User: The target is an MmcQ-like protein from an unclassified Phycicoccus, possibly just one domain of it, and the binder is a nanobody.

Target sequence: MTGIEDVLRLGTELERSYPVHVRGRLKFRVGQIVYVAFSLDETIMGFAFPRDERAALVAGDPHTFSMPSASDLRFNWVHANLAALDPSEARELVVDAWRMVVPQKVSRAYDLTHPDGPG

Starting nanobody: QVQLVETGGGLVQPGGSLRLSCAASGFISRRTLMGWARQVPGKGLEWVSYITRHGYADYQDSVKGRFTISRDNAKSTVYLQMNSLKPEDTAVYYCATARLGRWRYGGFDSWGQGTQVTVSS

In silico complex, binder last:
Amino acid sequence: MTGIEDVLRLGTELERSYPVHVRGRLKFRVGQIVYVAFSLDETIMGFAFPRDERAALVAGDPHTFSMPSASDLRFNWVHANLAALDPSEARELVVDAWRMVVPQKVSRAYDLTHPDGPG
Amino acid sequence: QVQLVETGGGLVQPGGSLRLSCAASGFISRRTLMGWARQVPGKGLEWVSYITRHGYADYQDSVKGRFTISRDNAKSTVYLQMNSLKPEDTAVYYCATARLGRWRYGGFDSWGQGTQVTVSS
């Protein structure tokens, strides 16, 4: 079972990352790029994910993952049902989404200080 | 820990075929996929193909239509059938594991010692 609280620390602590609320929805940004966004009822997490691997993710676990809305299909984006998602997996997905929106050297610096991944 | 053992490499002429096999032993989590990467001379390690436990397969563009990945659900084994081989396919081929989302970025968790494939007249 994953709630927003399980990943909020990452959204505030990852380099260049900060949380914001837009029309009541919590989002994590790097600069102006949203890489995680929560539904208003906080049951769904949208997150940056390679669109070329997205179909495989959904096919492998359709209870947890789903395609984004039609308007978002062109973006590197996918949805997760937080209730079906393990908290440690959620943290790994958030870090991977963040890697997509920071320079590679920022991502590598994180790896050097977190050899066992996000806590 | 997972151990990965590749077999099936060798020397083959252009247009020929090879079939690679990878046997896995040990623990692989349900979100970790098996697949293939290769080290091409003059390039870094690049992904080739991966397959989900349900049989969904994906390929890099340069091998689509020529390579087919498959798995034996009764064994922890994946195969790579390589047809219409080109000199550009010459590489050390590694069986690898990675979580989905990490394959195209080269974020492999484990990989074997590799098997040489040489495509040459």
């Amino acid at each position: 079972m994953t709630g927003i609280e399980d990943v909020l620390r990452l959204g505030t602590e990852l380099e260049r990352s900060y949380p914001v609320h837009v029309r009541g929805r919590l989002k994590f940004r790097v600069g102006q790029i949203v890489y995680v966004a929560f539904s208003l009822d906080e049951t769904i997490m949208g997150f940056a994910f390679p669109r070329d691997e997205r179909a495989a993710l959904v096919a492998g676990d359709p209870h947890t993952f789903s395609m984004p809305s039609a308007s978002d299909l062109r973006f590197n984006w996918v949805h997760a049902n937080l209730a079906a998602l393990d908290p440690s997996e959620a943290r790994e997905l958030v870090v991977d989404a963040w890697r997509m929106v920071v320079p590679q050297k920022v991502s590598r610096a994180y790896d050097l200080t977190h050899p066992d991944g996000p806590g | 820990q997972v151990q990965l053992v590749e077999t099936g490499g060798g020397l083959v002429q252009p247009g020929g075929s090879l079939r690679l096999s990878c046997a896995a032993s040990g623990f692989i989590s349900r979100r970790t996929l098996m697949g293939w990467a290769r080290q091409v001379p003059g390039k870094g390690l690049e992904w080739v193909s991966y397959i989900t436990r349900h049989g969904y397969a994906d390929y890099q563009d340069s091998v689509k239509g020529r390579f087919t990945i498959s798995r034996d659900n009764a064994k922890s084994t994946v195969y790579l059938q390589m047809n219409s081989l080109k000199p550009e396919d010459t590489a050390v081929y590694y069986c690898a594991t990675a979580r989905l989302g990490r394959w195209r970025y080269g974020g492999f968790d484990s990989w074997g010692q590799g098997t040489q494939v040489t495509v040459s007249s």

What does the site look like?

Advisor: It is mostly helical and rich in acids, including target D52, E53, D61, E89, E92 and D96. Among them lie nonpolar F49, P50, L57 and F65, the small residues A55, A56, A59 and G60, and a positive R99. Numbering is sequential along each chain, with no antibody scheme. All structures and outcomes here are computed, and none is measured.

User: Taking the starting nanobody as the baseline, what does H54N in CDR2 do?

Advisor: Predicted affinity rises sharply. Histidine only rests against target G60, while asparagine keeps that contact and hydrogen-bonds to the backbone of target A59. Binder T52 also comes to touch G60. Small residues leave their backbone accessible, which probably suits a short amide. H54N enters the baseline.

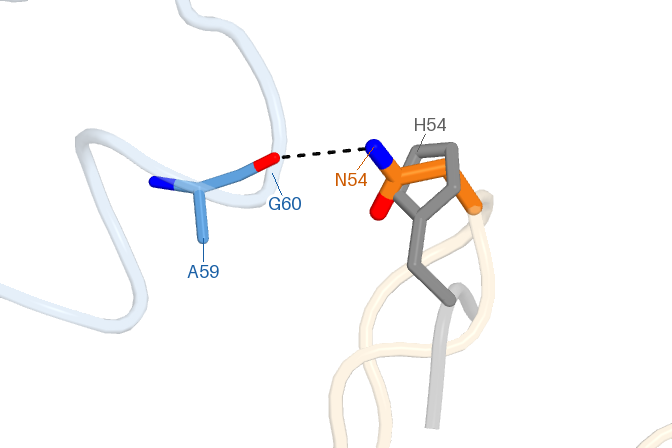
H54N beside target A59 and G60, with the old side chain gray, the new one orange and target residues blue. Each close-up shows one of several predicted models, with close polar atoms joined by dashes; the text follows the consensus of the predictions, so the two can differ.

User: What about G101R in CDR3?

Advisor: That brings a large predicted loss. Glycine's backbone hydrogen-bonds to target E53. Arginine gives this up to lie against target F49 and P50 and pair with D96, while binder R31 and Y50 lose some packing. The new salt bridge apparently cannot pay for disturbing the fit, so glycine stays.

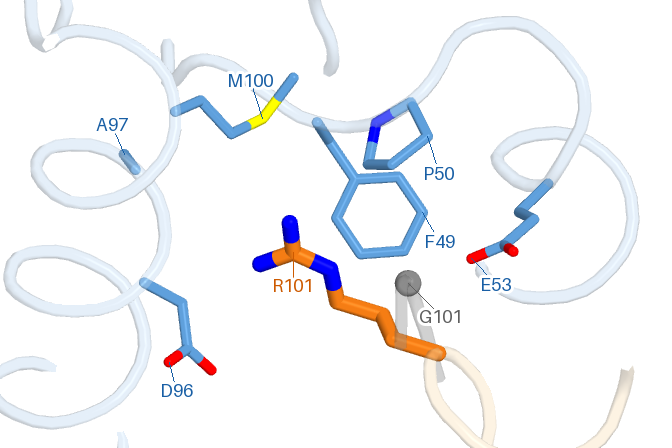
G101R with target F49, P50, E53 and D96 among the residues drawn.

User: How does Y56K+D58Y+L100I compare?

Advisor: Predicted affinity is about level. In CDR2, K56 trades tyrosine's packing on target A56 and A59 for a hydrogen bond to the D52 backbone. Y58 bonds there too and lies against target D52 and E53, where aspartate hardly reached. In CDR3, I100 keeps leucine's contacts with target A56 and L57 but drops E53. The pose shifts and binder R30 loses its salt bridge to target E89, so gains and losses may cancel. The baseline is unchanged.

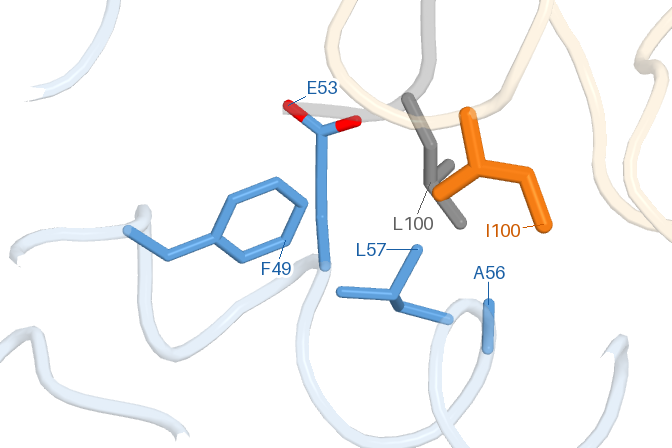
L100I with target F49, E53, A56 and L57.

User: And R30H+R31G+R99Y?

Advisor: The predicted effect is strongly negative, and no reliable binding arrangement emerges. In the baseline, CDR1's R30 pairs with target E89, R31 with D61 and E89, and CDR3's R99 with D96. Removing three positive charges that face acids is a plausible cause, though the blame cannot be divided. All three arginines remain.

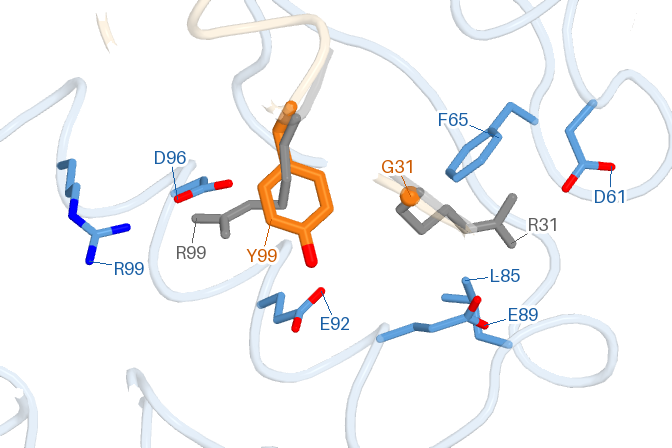
R31G and R99Y laid onto the earlier pose, near target D61, E89, E92 and D96.

User: What happens with T52S in CDR2?

Advisor: The nanobody is predicted to bind more weakly. Threonine touches target G60, whereas serine, one methyl group smaller, makes no lasting contact, and binder N54 stops packing on G60 as well. The branched side chain seems to help seat this loop. The swap is dropped.

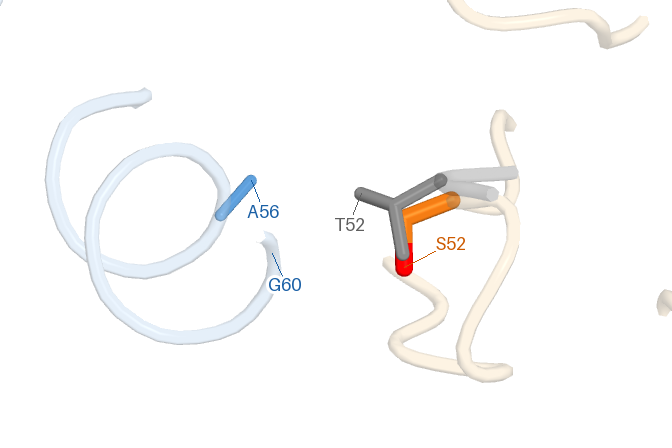
T52S near target A56 and G60.

User: What does L100P do?

Advisor: Predicted affinity rises. Leucine lies against target E53, A56 and L57, while proline sits on F49 and L57, and binder R104 gains a salt bridge to target D52. Proline's ring suits that hydrophobic pair and may also stiffen CDR3 in a useful shape. L100P is carried forward.

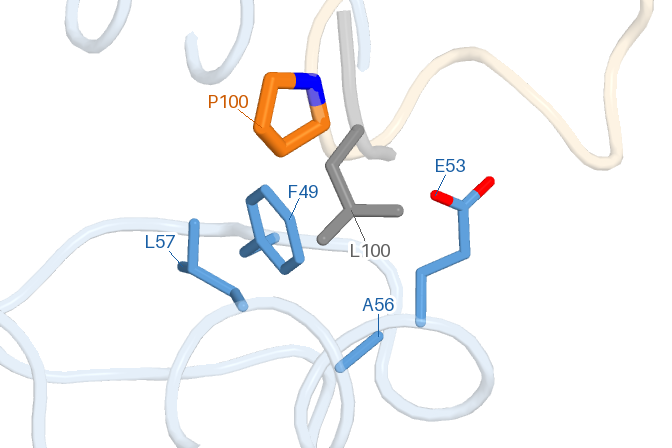
L100P with target F49, E53, A56 and L57.

User: How about L33F+Y50H+D109F?

Advisor: This round is computed to be highly unfavorable, and the complex cannot be modelled with confidence. Binder Y50 had covered target E53 and A56, L33 only grazed E53, and D109 had no consistent contact. Lost tyrosine packing or crowding from the new rings could be responsible, but neither is isolated. The baseline holds.

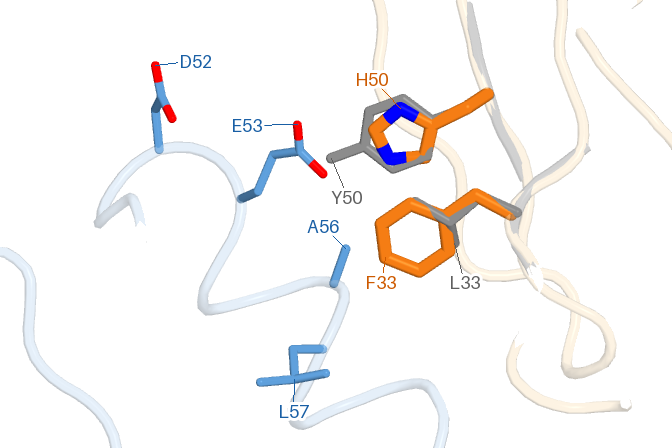
Y50H and L33F laid onto the earlier pose, by target D52, E53, A56 and L57.

User: What comes of R31K+G101H+W103F?

Advisor: Predicted affinity falls steeply, leaving no trustworthy pose. Binder R31 had bridged target D61 and E89 while leaning on F65, and the backbones of G101 and W103 both bonded to target E53. Replacing glycine is suspect after G101R, but this round cannot separate the swaps. None is kept.

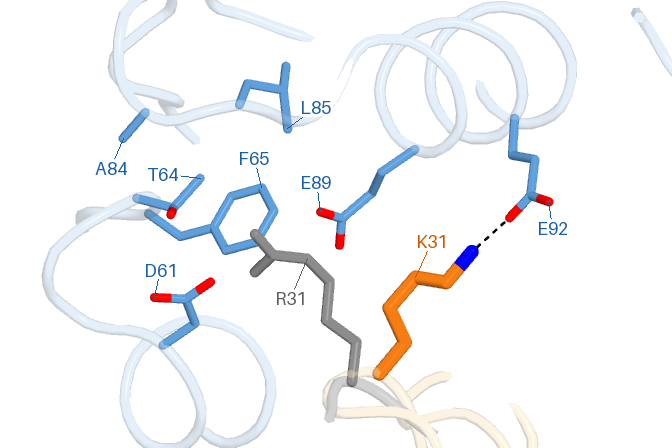
R31K with target D61, F65 and E89 among its neighbors.

User: And Y56L alone?

Advisor: It gives a predicted loss. Tyrosine spreads over target A55, A56 and A59, and leucine reaches only A55 and A59. Binder R31 adds packing on target D61, but that does not make up the difference. A broad ring probably covers this shallow alanine patch better than leucine can, and Y56 stays.

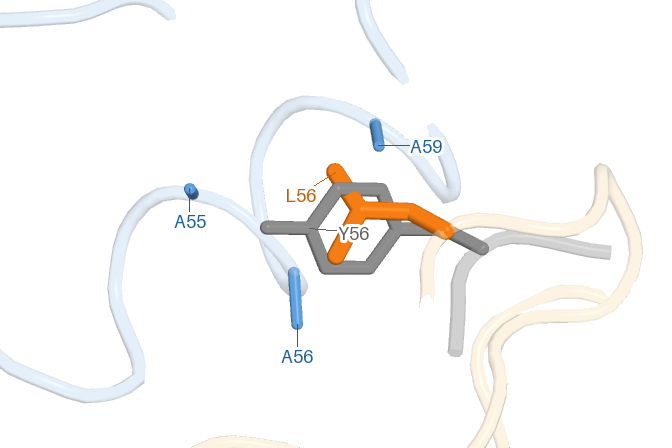
Y56L over target A55, A56 and A59.

User: What is the result of R31N+Y50M+F108L?

Advisor: The variant is predicted to bind far more weakly, with no dependable placement on the target. Asparagine cannot reproduce R31's salt bridges to target D61 and E89, and methionine lacks the ring that Y50 lays on target E53 and A56. Binder F108 had no regular target contact. Either lost feature might matter, and the set is discarded.

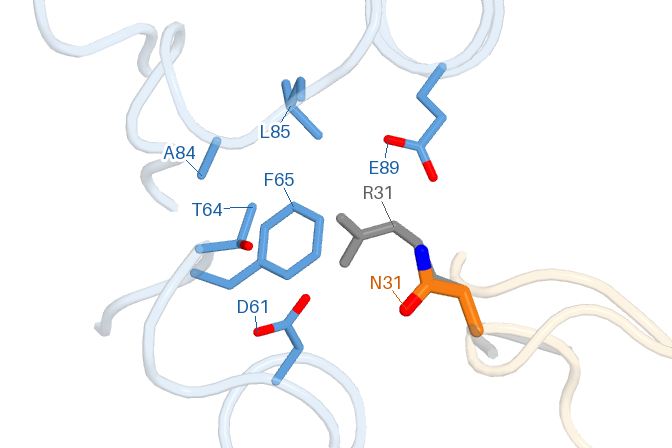
R31N laid onto the earlier pose, near target D61, F65 and E89.

User: How does T52V+A57P+W103F fare?

Advisor: The predicted effect is positive. Valine keeps threonine's branched shape without the hydroxyl and touches target A56 instead of G60, a sensible nonpolar match. Binder position 57 stays off the target, and F103 keeps tryptophan's backbone bond to target E53. Better packing or a stiffer CDR2 might explain the gain, but no single swap can take credit. All three join the baseline.

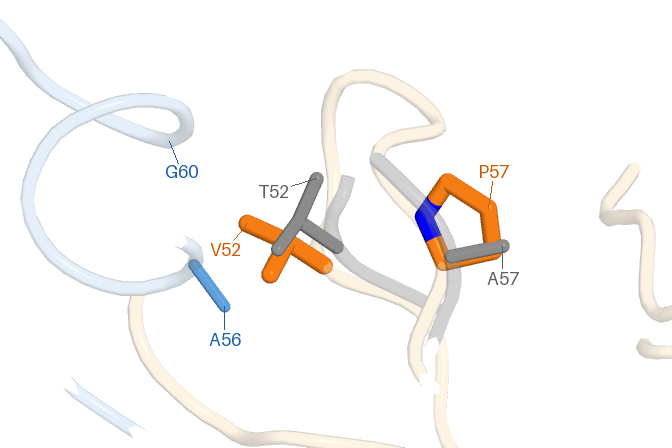
T52V and A57P near target A56 and G60.

User: What about V52I+G101V+Y105H?

Advisor: There is a heavy predicted loss, and the pose becomes uncertain. Binder V52 had touched target A56, G101 bonded to E53, and Y105 packed on P50 and D52, hydrogen-bonding to the latter. Extra bulk at 101 fits the earlier pattern, though the other swaps may contribute. The baseline stands.

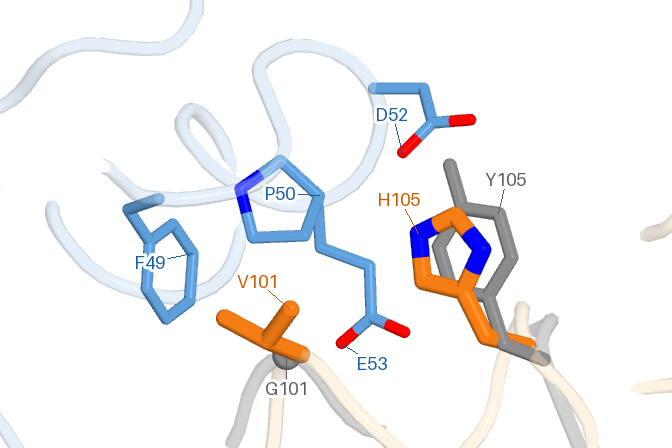
Y105H and G101V laid onto the earlier pose, with target F49, P50, D52 and E53.

User: Does R53Y in CDR2 change anything?

Advisor: Predicted affinity stays essentially the same. Neither arginine nor tyrosine holds a contact with the target here, so even on an acidic site, a positive charge seems to add little without a partner. R53 is retained.

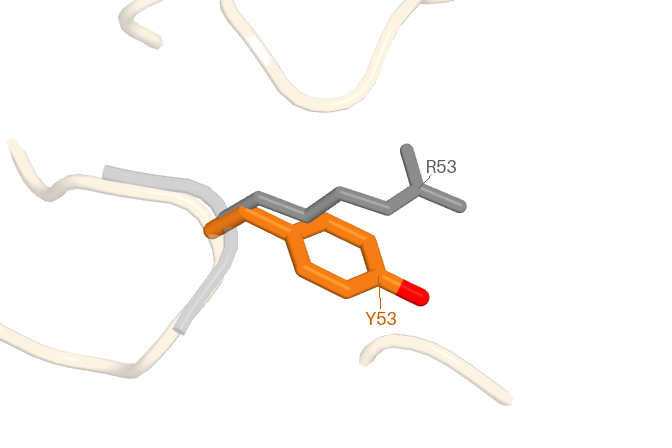
R53Y, with no target residue close enough to draw.

User: And R99Y+G101R+Y105R, all in CDR3?

Advisor: Predicted affinity falls a long way, and no convincing pose is found. The swaps remove binder R99's salt bridges to target E92 and D96, the glycine that bonds to target E53, and Y105's ring beside target P50 and D52. G101R was very costly alone, so the other two cannot be judged. Nothing carries over.

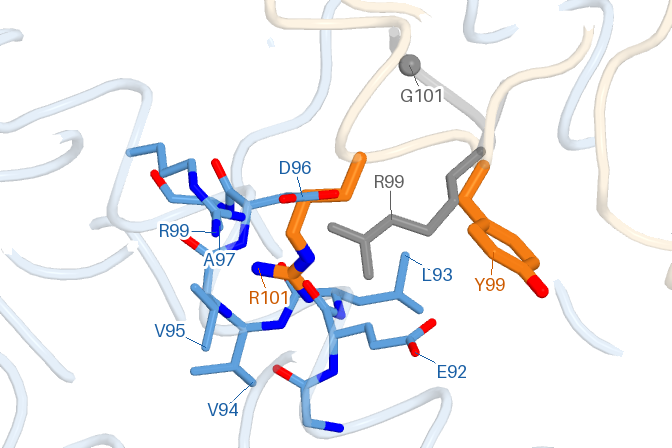
R99Y and G101R laid onto the earlier pose, with target E92, D96 and R99 among the residues drawn.

User: What does R31K do by itself?

Advisor: It is computed to be very unfavorable. Lysine keeps both salt bridges, to target D61 and E89, but loses arginine's contact with F65, and binder Y56 slips off target A55. Charge alone is evidently not enough. Arginine's flat guanidinium group may fit against the aromatic ring while engaging both acids, although the contact changes look modest for such a drop. R31 stays.

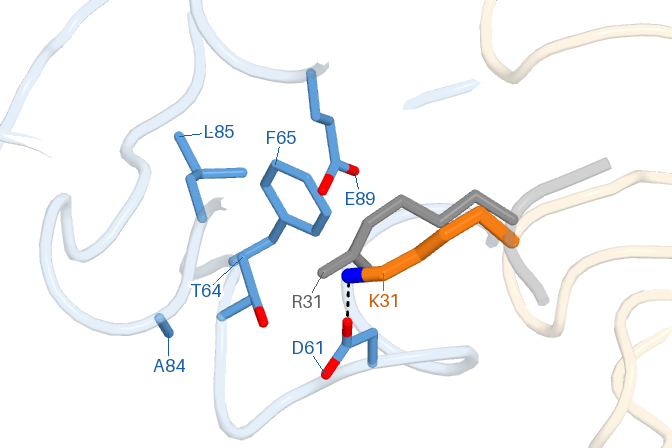
R31K near target D61, F65 and E89.

User: How does P100H+G101E+R102S turn out?

Advisor: The predicted effect is severely negative, with the binding mode unresolved. Binder P100 had sat on target F49 and L57, G101 bonded to E53, and R102 paired with D96. The swaps remove the proline, add an acid near target acids and delete a salt bridge, any of which could hurt. The baseline keeps all three residues.

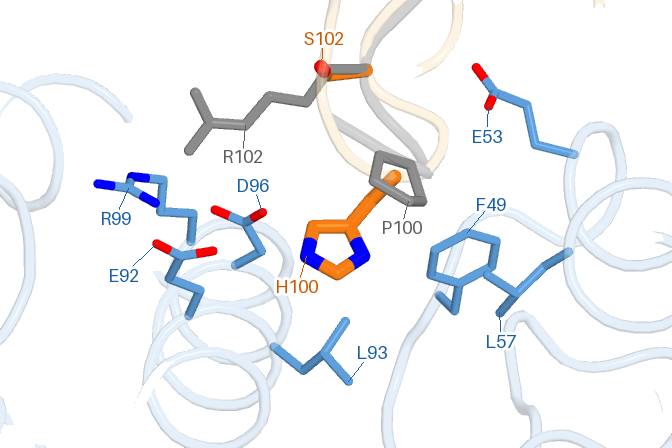
P100H and R102S laid onto the earlier pose, near target F49, L57 and D96.

User: And R102K+Y105S+F108Y?

Advisor: This version is predicted to bind more tightly. Lysine preserves the salt bridge to target D96 and adds packing there, still close to the like-charged target R99. Serine gives up Y105's contacts with target P50 and D52, and position 108 remains off the target. Binder N54 gains a hydrogen bond to the target G60 backbone, while Y56 loses target A55 and binder R99 loses its bridge to target E92. These mixed changes do not clearly explain the gain. The three swaps are adopted together.

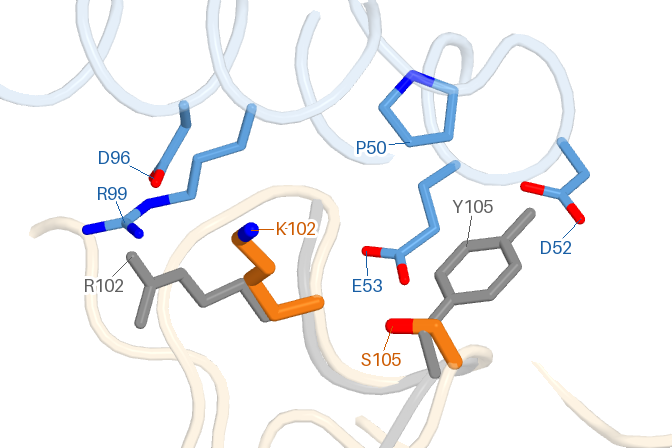
R102K and Y105S with target P50, D52, E53, D96 and R99.

User: Which design comes out best overall?

Advisor: The one carrying T52V+H54N+A57P+L100P+R102K+W103F+Y105S+F108Y. It is predicted to bind far more tightly than the starting nanobody, with a confidently modelled interface.

Final sequence: QVQLVETGGGLVQPGGSLRLSCAASGFISRRTLMGWARQVPGKGLEWVSYIVRNGYPDYQDSVKGRFTISRDNAKSTVYLQMNSLKPEDTAVYYCATARPGKFRSGGYDSWGQGTQVTVSS

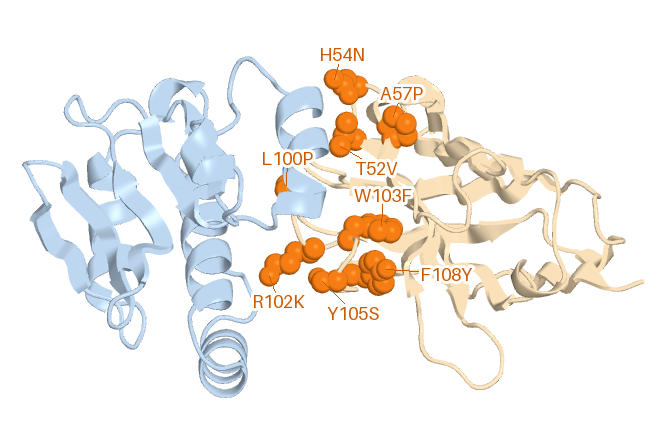
The final complex, with the target pale blue, the binder pale orange and side chains that differ from the start as orange spheres.

User: So what does this target want from a binder?

Advisor: The predictions favor positive side chains placed against particular acids: binder R30 at target E89, R31 at D61 and E89, R99 and K102 at D96, and R104 at D52. Position 31 specifically prefers arginine, which also touches target F65, while lysine serves at 102.

Between those charges, they favor a close fit. In CDR3, that means proline at 100 on target F49 and L57, and glycine at 101, whose backbone joins those of 103 and 104 in bonding to target E53. In CDR2, it means asparagine at 54 for the backbone of target A59 and G60, a branched threonine or valine at 52, and tyrosine at 56 over the alanines. Y50 on target E53 and A56 also looks worth keeping, though it is only ever changed alongside other residues.

The predictions argue against serine at 52, leucine at 56, replacing R31 or stripping away the charges that face acids. They also disfavor a side chain at 101, where every replacement comes with a large predicted loss, although only arginine is tried alone.